Antibody Fv design against ClpXP protease specificity-enhancing factor

Target, ClpXP protease specificity-enhancing factor from Betaproteobacteria: MDKKKPYLIKAIYDWCLNENTTPFLTVRLNGKSVVPIQFINEAEITLNISASATNGLSFNENDISFKARFNGIEEYLSIDYIEITAIFSKEDGDGLLFEVNTNNESSKQNSYKNSHLKVIK

Starting Fv (residues marked VH or VL and numbered sequentially along each chain): VH: EVQLVESGGGLVQPGGSLRLSCAASGFDDDVHVYHWVRQAPGKGLEWVASIIARPDVIYYADSVKGRFTISADTSKNTAYLQMNSLRAEDTAVYYCARAVKLGGILLIAYWGQGTLVTVSS VL: DIQMTQSPSSLSASVGDRVTITCRASQSINIGLAWYQQKPGKAPKLLIYSAKKLQSGVPSRFSGSRSGTDFTLTISSLQPEDFATYYCQQSYSPSSRTFGQGTKVEIK

Predicted starting complex, target first:
């Protein structure tokens, strides 16, 4: 994993907080993150990590951990930095994209602005 | 070599209290997720409580809610189950278990030897 | 709570037999099902997670399958060490980690 990636993600997160915008993560799931089981078969998910959508959010050495509610149940999430493909402001659409290396992903660099947003509450 | 050792079981009268401890050793992961699972003599397994210790997320089975309290001290690698207002139907072997991260979820994987709790007049 | 109905409650089989145990969830649990083996006087042992994935060190004669809310554990050729009680457990809802009632596999 690129050692700068956690710092870059934190920077965009902090920028969102200072601008009162909503930080979104896009995650390509490949077994390293812990998510509610209804999502583990999705190729990619989008998470709202704002203070209003999360509880106990922490930027750790290898992951971002937090609690969030899904269908009225509080659940634990751990998002491994290696699986994060983007962090961006929902309102501005600006942020950072990160390459996730797979053999069949040669064309994914143009997909960020065309990605469908998925808000998880 | 990983190990979970339960202690604190014994004979107690109905309405009494017991505190179970689960000492974990040999784990070099930071997955501080503990479960208590009980098994009445000659019966099947019954999940009792779970704790994810960072951030704290706690779940209880309905049968023990309000009477039992799960906790963990991550600095001591120890989980606890405080059992109050004990009833005859709480008589069981109580297993401590610790999660492993597999396939994007937290699974009950490591089990202790169990400690017997007998609630009898 | 999500109810896990396991069948049969017991069965008798001979070494070499193919054994099938089923577990039905009362509602959708996606692939959130694990199988455990328990021998008398011992703690349970994880066999299969996420409906079909074998835990490390589990022999390949064990397999899991899913059809909707119906889940199956299969032992393709029963060995002497496989006589035990088997439990399914739903791992979908963290607020109720329900086990099935168990299936005791006995020697014929």
């Amino acid at each position: 994993m690129d050692k700068k990636k956690p710092y870059l993600i934190k920077a965009i997160y902090d920028w969102c907080l200072n601008e009162n915008t909503t930080p979104f993560l896009t995650v390509r799931l490949n077994g390293k993150s812990v998510v509610p089981i209804q999502f583990i078969n999705e190729a990619e998910i989008t998470l709202n990590i704002s203070a209003s959508a999360t509880n106990g959010l922490s930027f750790n050495e290898n992951d971002i951990s937090f609690k969030a509610r899904f269908n009225g149940i509080e659940e634990y999430l751990s998002i491994d930095y290696i699986e994060i493909t983007a962090i961006f402001s929902k309102e501005d659409g600006d942020g950072l994209l990160f390459e996730v290396n797979t053999n069949n992903e040669s064309s994914k660099q143009n997909s960020y602005k065309n990605s469908h947003l998925k808000v998880i509450k | 070599e990983v190990q979970l050792v339960e202690s604190g079981g014994g004979l107690v009268q109905p309405g009494g209290s017991l505190r179970l401890s689960c000492a974990a050793s040999g784990f070099d992961d930071d997955v501080h997720v503990y479960h208590w699972v009980r098994q009445a003599p000659g019966k099947g397994l019954e999940w009792v409580a779970s704790i994810i210790a960072r951030p704290d997320v706690i779940y209880y089975a309905d049968s023990v809610k309000g009477r039992f309290t799960i906790s963990a001290d991550t600095s001591k690698n120890t989980a606890y189950l405080q059992m109050n207002s004990l009833r005859a139907e709480d008589t069981a072997v109580y297993y401590c278990a610790r999660a492993v991260k597999l396939g994007g979820i937290l699974l009950i994987a490591y089990w202790g030897q169990g400690t017997l709790v007998t609630v009898s007049s | 709570d999500i109810q896990m109905t396991q069948s049969p409650s017991s069965l008798s089989a001979s070494v070499g037999d193919r054994v099938t145990i089923t577990c039905r969830a009362s509602q959708s649990i996606n692939i959130g099902l694990a199988w455990y083996q328990q021998k008398p006087g011992k703690a349970p042992k994880l066999l299969i997670y996420s409906a079909k994935k074998l835990q490390s060190g589990v022999p390949s004669r064990f397999s899991g399958s899913r059809s909707g809310t119906d889940f199956t554990l299969t032992i393709s050729s029963l060995q002497p060490e496989d006589f035990a009680t088997y439990y399914c457990q739903q791992s979908y809802s963290p607020s109720s980690r329900t086990f099935g009632q168990g299936t005791k596999v006995e020697i014929k």

All structures and binding changes described here are computational predictions, not experimental observations.

Trial 1. VH Gly103Glu + VH Leu106Arg + VL Ser95Ala is tested against the starting design, the initial reference. VH Leu106 rests on target Val34 and Tyr76, while VH Gly103 grazes Gly31 and Ile40, and VL Ser95 grazes Ile73. Consider this combination, which is predicted to worsen binding greatly. No reliable complex emerges. Placing a charged arginine on a hydrophobic patch is a plausible cause, though the mutations cannot be separated.

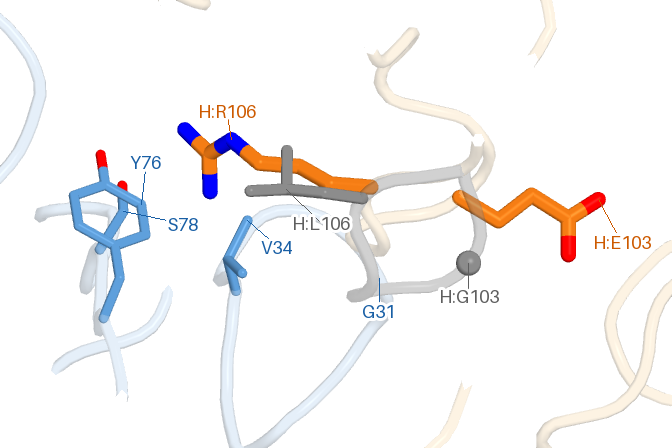
VH Leu106Arg and VH Gly103Glu laid onto the reference pose near Gly31, Val34, Tyr76 and Ser78, with old side chains gray, new ones orange and target residues blue. The close-ups each come from a single predicted structure, whose polar contacts are dashed; some don't hold up in repeat predictions, and the text doesn't count them.

Trial 2. VH Gly104Gln alters a CDR-H3 residue whose backbone hydrogen-bonds to that of target Val35. Introducing it sharply lowers predicted affinity. The Fv has no dependable placement on the target. Backbone pairing holds the two loops close, and glutamine's long side chain may not fit there.

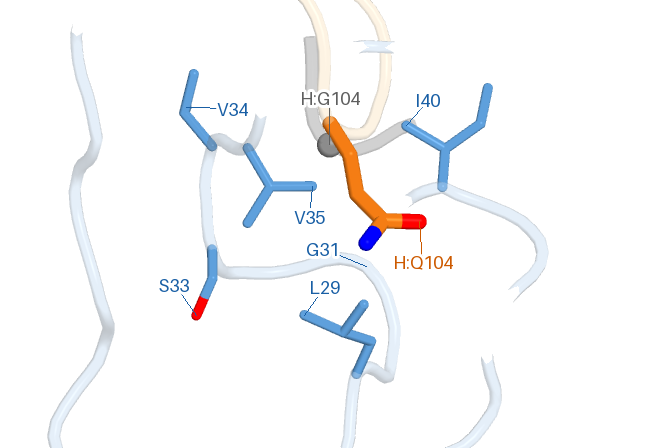
VH Gly104Gln beside target Gly31, Ser33, Val34 and Val35.

Trial 3. VL Pro94Gln replaces a CDR-L3 proline lying against target Ile73 and Glu75. Predicted consequence: strengthened binding, making this the new reference. The glutamine lies along Glu75 and Tyr76 and hydrogen-bonds to the Tyr76 backbone, probably an advantage over proline, whose ring has no polar group to offer the strand. Elsewhere, VH Lys101 trades its bond to the target Lys32 backbone for a salt bridge with Asp63 and a hydrogen bond to Ser78. VH Asp56 and VH Tyr59 lose their bonds to Lys67 and Glu74.

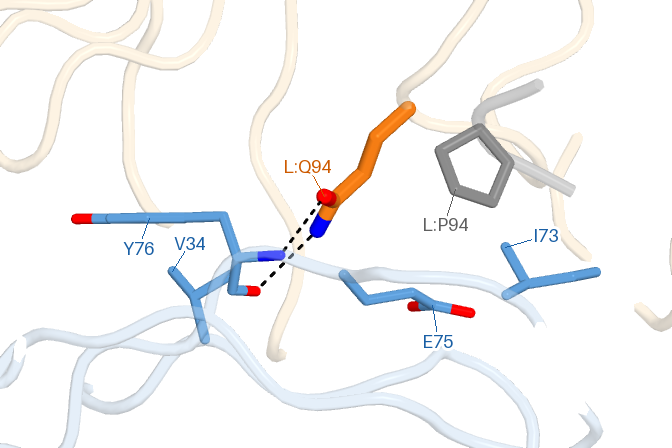
VL Pro94Gln with target Ile73, Glu75 and Tyr76.

Trial 4. In VH Tyr59Glu + VH Lys101Arg + VH Leu106Tyr, the original tyrosine brushes target Glu74, the lysine engages Val34, Asp63 and Ser78, and the leucine covers Val34 and Tyr76. Per the model, the set appears to compromise binding severely. VH Arg101 still meets Val34 but makes neither polar contact, VH Glu59 has no stable partner, and VH Tyr106 keeps the leucine's partners. The lost salt bridge may contribute, as may a new negative charge near target Glu74.

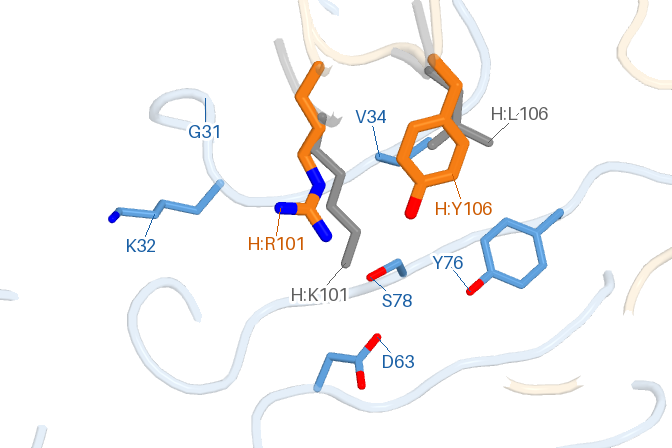
VH Lys101Arg and VH Leu106Tyr with target Val34, Asp63, Tyr76 and Ser78.

Trial 5. VH Lys101Val + VH Gly103Arg + VH Gly104Thr changes the lysine that reaches target Val34, Asp63 and Ser78, the glycine skimming Gly31 and Ile40, and the glycine paired with Val35. For this variant, computed affinity declines steeply. The binding mode becomes uncertain. Valine cannot form the lysine's polar bonds, and arginine or branched threonine could crowd the loop tip, but no single cause is isolated.

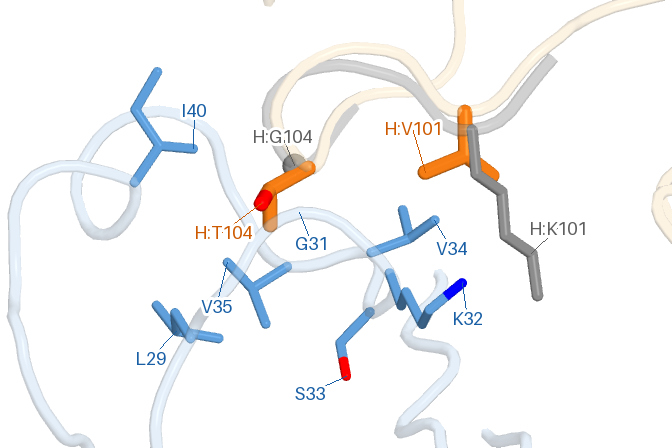
VH Gly104Thr and VH Lys101Val beside the target loop from Gly31 to Val35.

Trial 6. VH Asp30Ser + VH Leu106Gln + VL Tyr92Leu replaces an aspartate near the like-charged target Asp63, the leucine on Val34 and Tyr76, and a tyrosine against Ile37. Consider this trio, which is expected to bind much more weakly. The model settles on no trustworthy arrangement. Any relief of charge repulsion is presumably outweighed by disturbing two hydrophobic contacts.

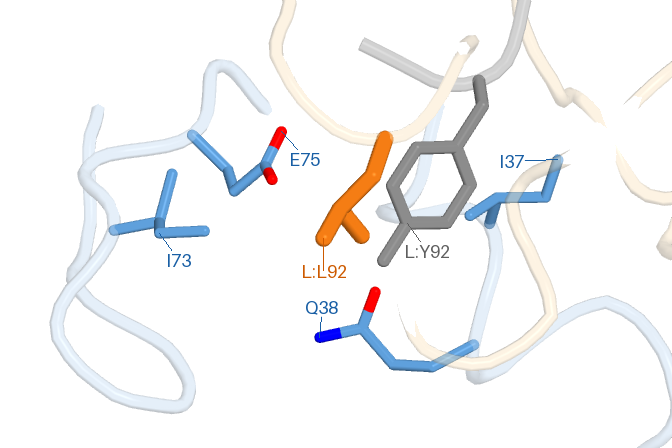
VL Tyr92Leu near target Ile37, Gln38, Ile73 and Glu75.

Trial 7. VH Asp56Asn + VH Gly103Glu + VL Gly32Asp involves three marginal contacts: with target Lys67, with Gly31 and Ile40, and with Ile37, respectively. Introducing these mutations greatly lowers modelled affinity. No convincing complex forms. Both glycines become acidic next to target isoleucines, where shielding a charge from water is likely costly. VH Gly103Glu also features in trial 1, but never alone.

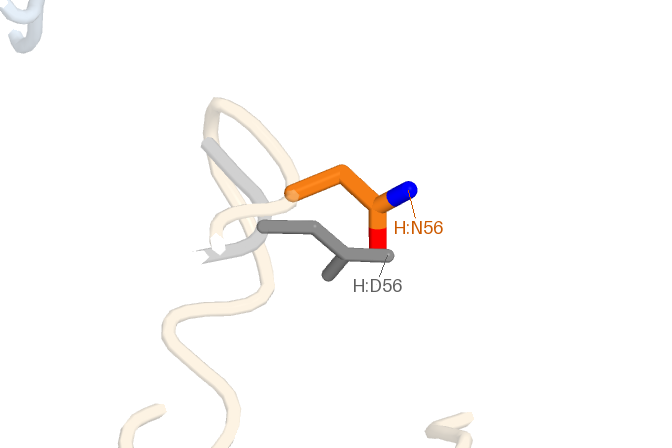
VH Asp56Asn, with no target residue close enough to be drawn.

Trial 8. VH Val57Ile + VL Gly32Tyr + VL Ser91Ile enlarges a valine resting on target Lys67 and two small residues at the fringe of Ile37. Predicted consequence: weakened binding. VH Ile57 adds contact with Tyr76 and VL Tyr32 covers Ile37 and Ile40, while VL Ile91 finds no lasting partner. However, VH Gly104 loses its bond to Val35, VH Ile105 leaves Ile37 and VL Ile31 leaves Ile40. The added bulk seems to displace existing contacts.

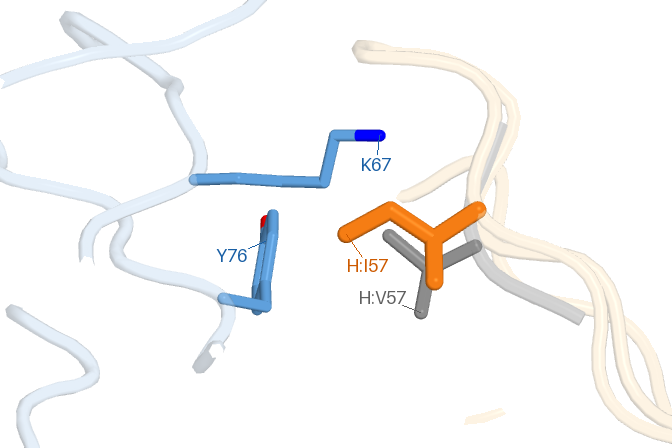
VH Val57Ile with target Lys67 and Tyr76.

Trial 9. VL Ser91Trp changes just the serine that skims target Ile37. Per the model, it appears to compromise binding. The tryptophan does settle against Ile37, but VH Pro55 leaves Phe66, and VH Lys101 gives up Asp63 and Ser78 for the Lys32 backbone. The large indole may shift the Fv at a cost greater than its local gain.

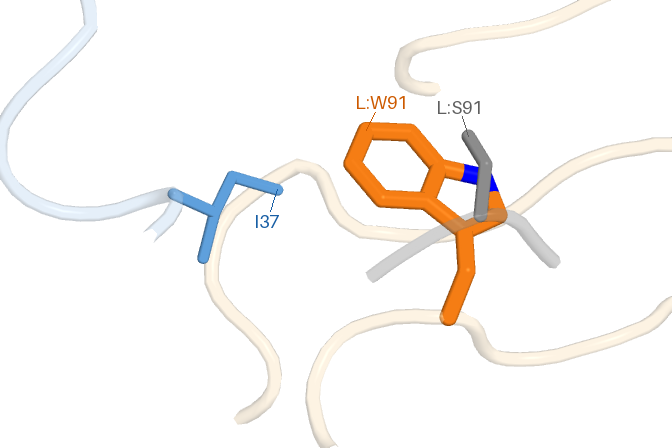
VL Ser91Trp next to target Ile37.

Trial 10. VH Asp56Trp + VH Ile105Tyr + VL Ile31Tyr puts aromatics in place of an aspartate grazing target Lys67 and isoleucines lying on Ile37 and Ile40, respectively. For this variant, predicted affinity declines sharply. VH Tyr105 spans both target isoleucines, but VL Tyr31 loses steady contact and VH Trp56 stays peripheral. VH Gly103 gains a backbone bond to Gly31, while VH Gly104 loses its bond to Val35 and VL Gln94 comes off Glu75. As in trial 8, bulk near the target helix may push CDR-H3 out of register.

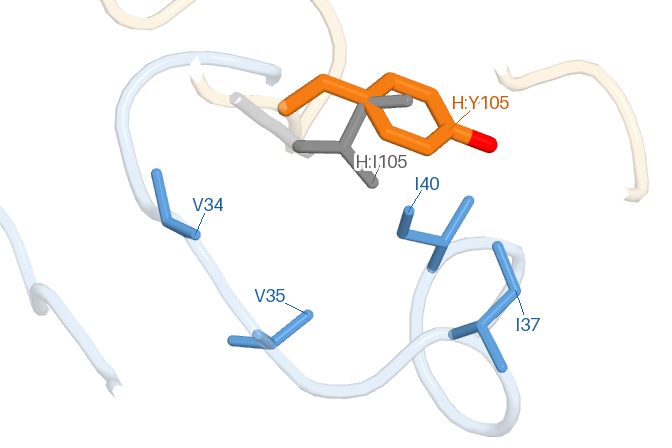
VH Ile105Tyr with target Val34, Val35, Ile37 and Ile40.

Trial 11. VH Val57Leu + VH Gly104Asn + VL Ser91Tyr changes the valine on target Lys67, the glycine paired with Val35 and the serine bordering Ile37. Consider this combination, which is predicted to improve binding and becomes the reference. VH Leu57 spreads across Lys67, Glu74, Glu75 and Tyr76, and VH Asp56 and VH Tyr59 regain their bonds to Lys67 and Glu74. VH Asn104 keeps the Val35 pairing, meets Gly31 and hydrogen-bonds to the Ser33 backbone. Shorter than glutamine and unbranched at the beta carbon, unlike threonine, asparagine may suit this tight spot. VL Tyr91 only grazes Ile37, so the VH mutations are the likelier contributors, although none is tested alone.

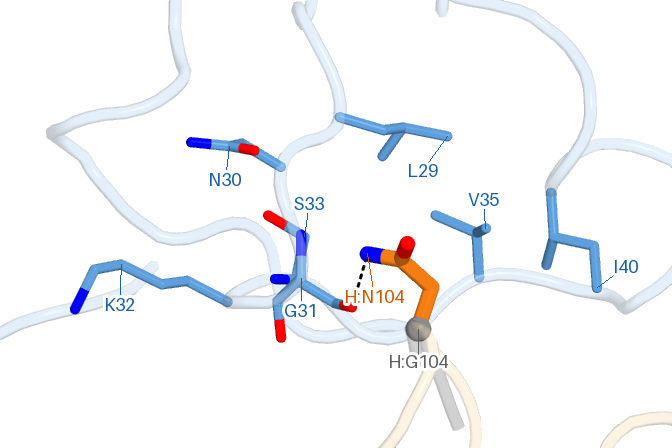
VH Gly104Asn beside target Gly31, Lys32, Ser33 and Val35.

Trial 12. VH Val31Ile lengthens a CDR-H1 residue with no consistent target contact. Introducing it keeps predicted affinity about level, and the reference stands. The isoleucine just reaches target Tyr76, while VH Lys101 gains contact with Lys32 and loses its bond to Ser78. One extra carbon at the rim probably buries too little surface to matter.

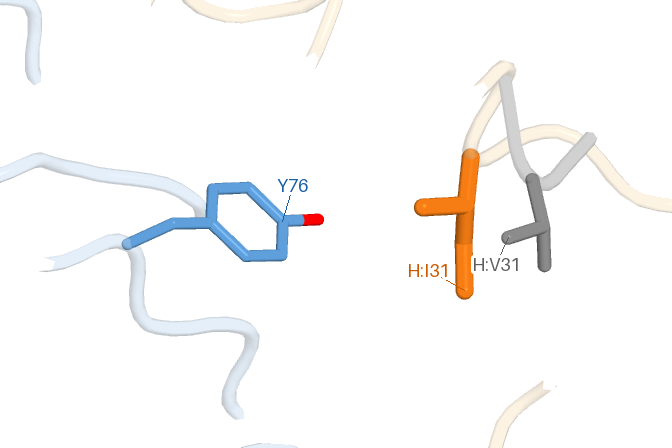
VH Val31Ile near target Tyr76.

Trial 13. VL Gln94Asn shortens the side chain that lies on target Glu75 and Tyr76 and bonds to the Tyr76 backbone. Predicted consequence: greatly weakened binding. Asparagine makes only glancing contact with both, and the hydrogen bond disappears. VH Pro55 also leaves Phe66, and VH Lys101 loses Ser78. Since the amide group is unchanged, reach is the likely issue.

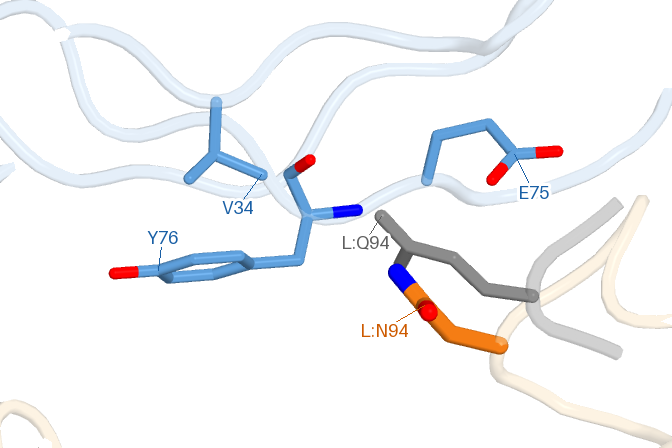
VL Gln94Asn with target Val34, Glu75 and Tyr76.

Trial 14. VH Pro55Gly removes a CDR-H2 ring that sits against target Phe66, Lys67 and Tyr76. Per the model, it appears to boost binding, and it becomes the reference. The glycine backbone takes over the hydrogen bond to Lys67 from VH Asp56. Neighboring VH Arg54 now forms a salt bridge with Asp63 and a hydrogen bond to Tyr76, while VH Lys101 loses Ser78 and meets Lys32. Glycine's flexibility probably lets the loop adopt a shape that repays the lost packing.

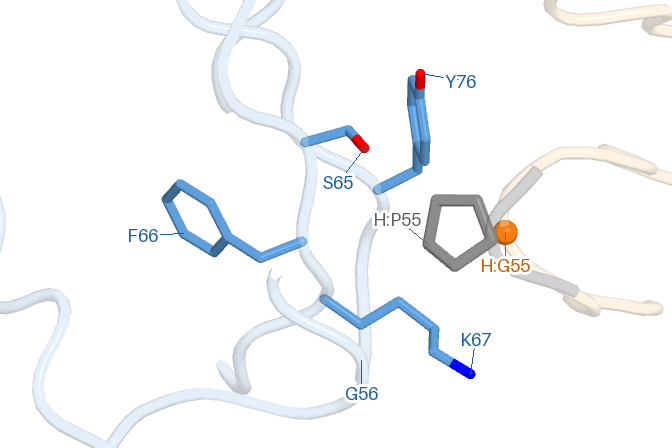
VH Pro55Gly with target Ser65, Phe66, Lys67 and Tyr76.

The best design carries VH Pro55Gly + VH Val57Leu + VH Gly104Asn + VL Ser91Tyr + VL Pro94Gln. It is predicted to bind far better than the starting Fv, with a confidently modelled interface.

Final sequence: VH: EVQLVESGGGLVQPGGSLRLSCAASGFDDDVHVYHWVRQAPGKGLEWVASIIARGDLIYYADSVKGRFTISADTSKNTAYLQMNSLRAEDTAVYYCARAVKLGNILLIAYWGQGTLVTVSS VL: DIQMTQSPSSLSASVGDRVTITCRASQSINIGLAWYQQKPGKAPKLLIYSAKKLQSGVPSRFSGSRSGTDFTLTISSLQPEDFATYYCQQYYSQSSRTFGQGTKVEIK

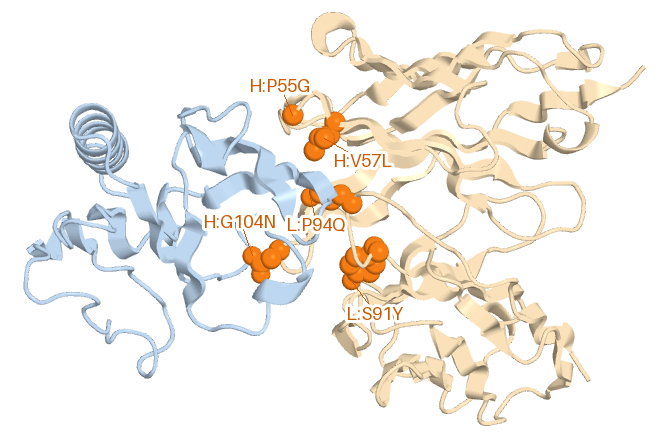
The final complex, with the target pale blue, the binder pale orange and side chains that differ from the start as orange spheres.

On the target's strands, the predictions favor nonpolar packing around Tyr76, supplied by VH Val31, Ile52, Leu57 and Leu106, together with well-placed hydrogen bonds. VL 94 needs glutamine's reach to the Tyr76 backbone, and VH Tyr59 bonds to the Glu74 backbone. Glycine at VH 55 bonds to target Lys67 and seems to let VH Arg54 supply a positive charge to Asp63.

On the target's loop, they favor lysine at VH 101 against Lys32 and Val34, and a compact residue at VH 104 that preserves the Val35 backbone pairing, with asparagine also reaching Ser33. Target Ile37 and Ile40 are well served by the original VH Ile105, VL Ile31 and VL Tyr92.

The predictions argue against glutamine at VH 104, asparagine at VL 94 and tryptophan at VL 91. With less certainty, since these appear only in combinations, they also disfavor charges at VH 103 or VL 32, polar replacements for VH Leu106, and added bulk that gains contact with the target helix at the expense of the Val35 pairing.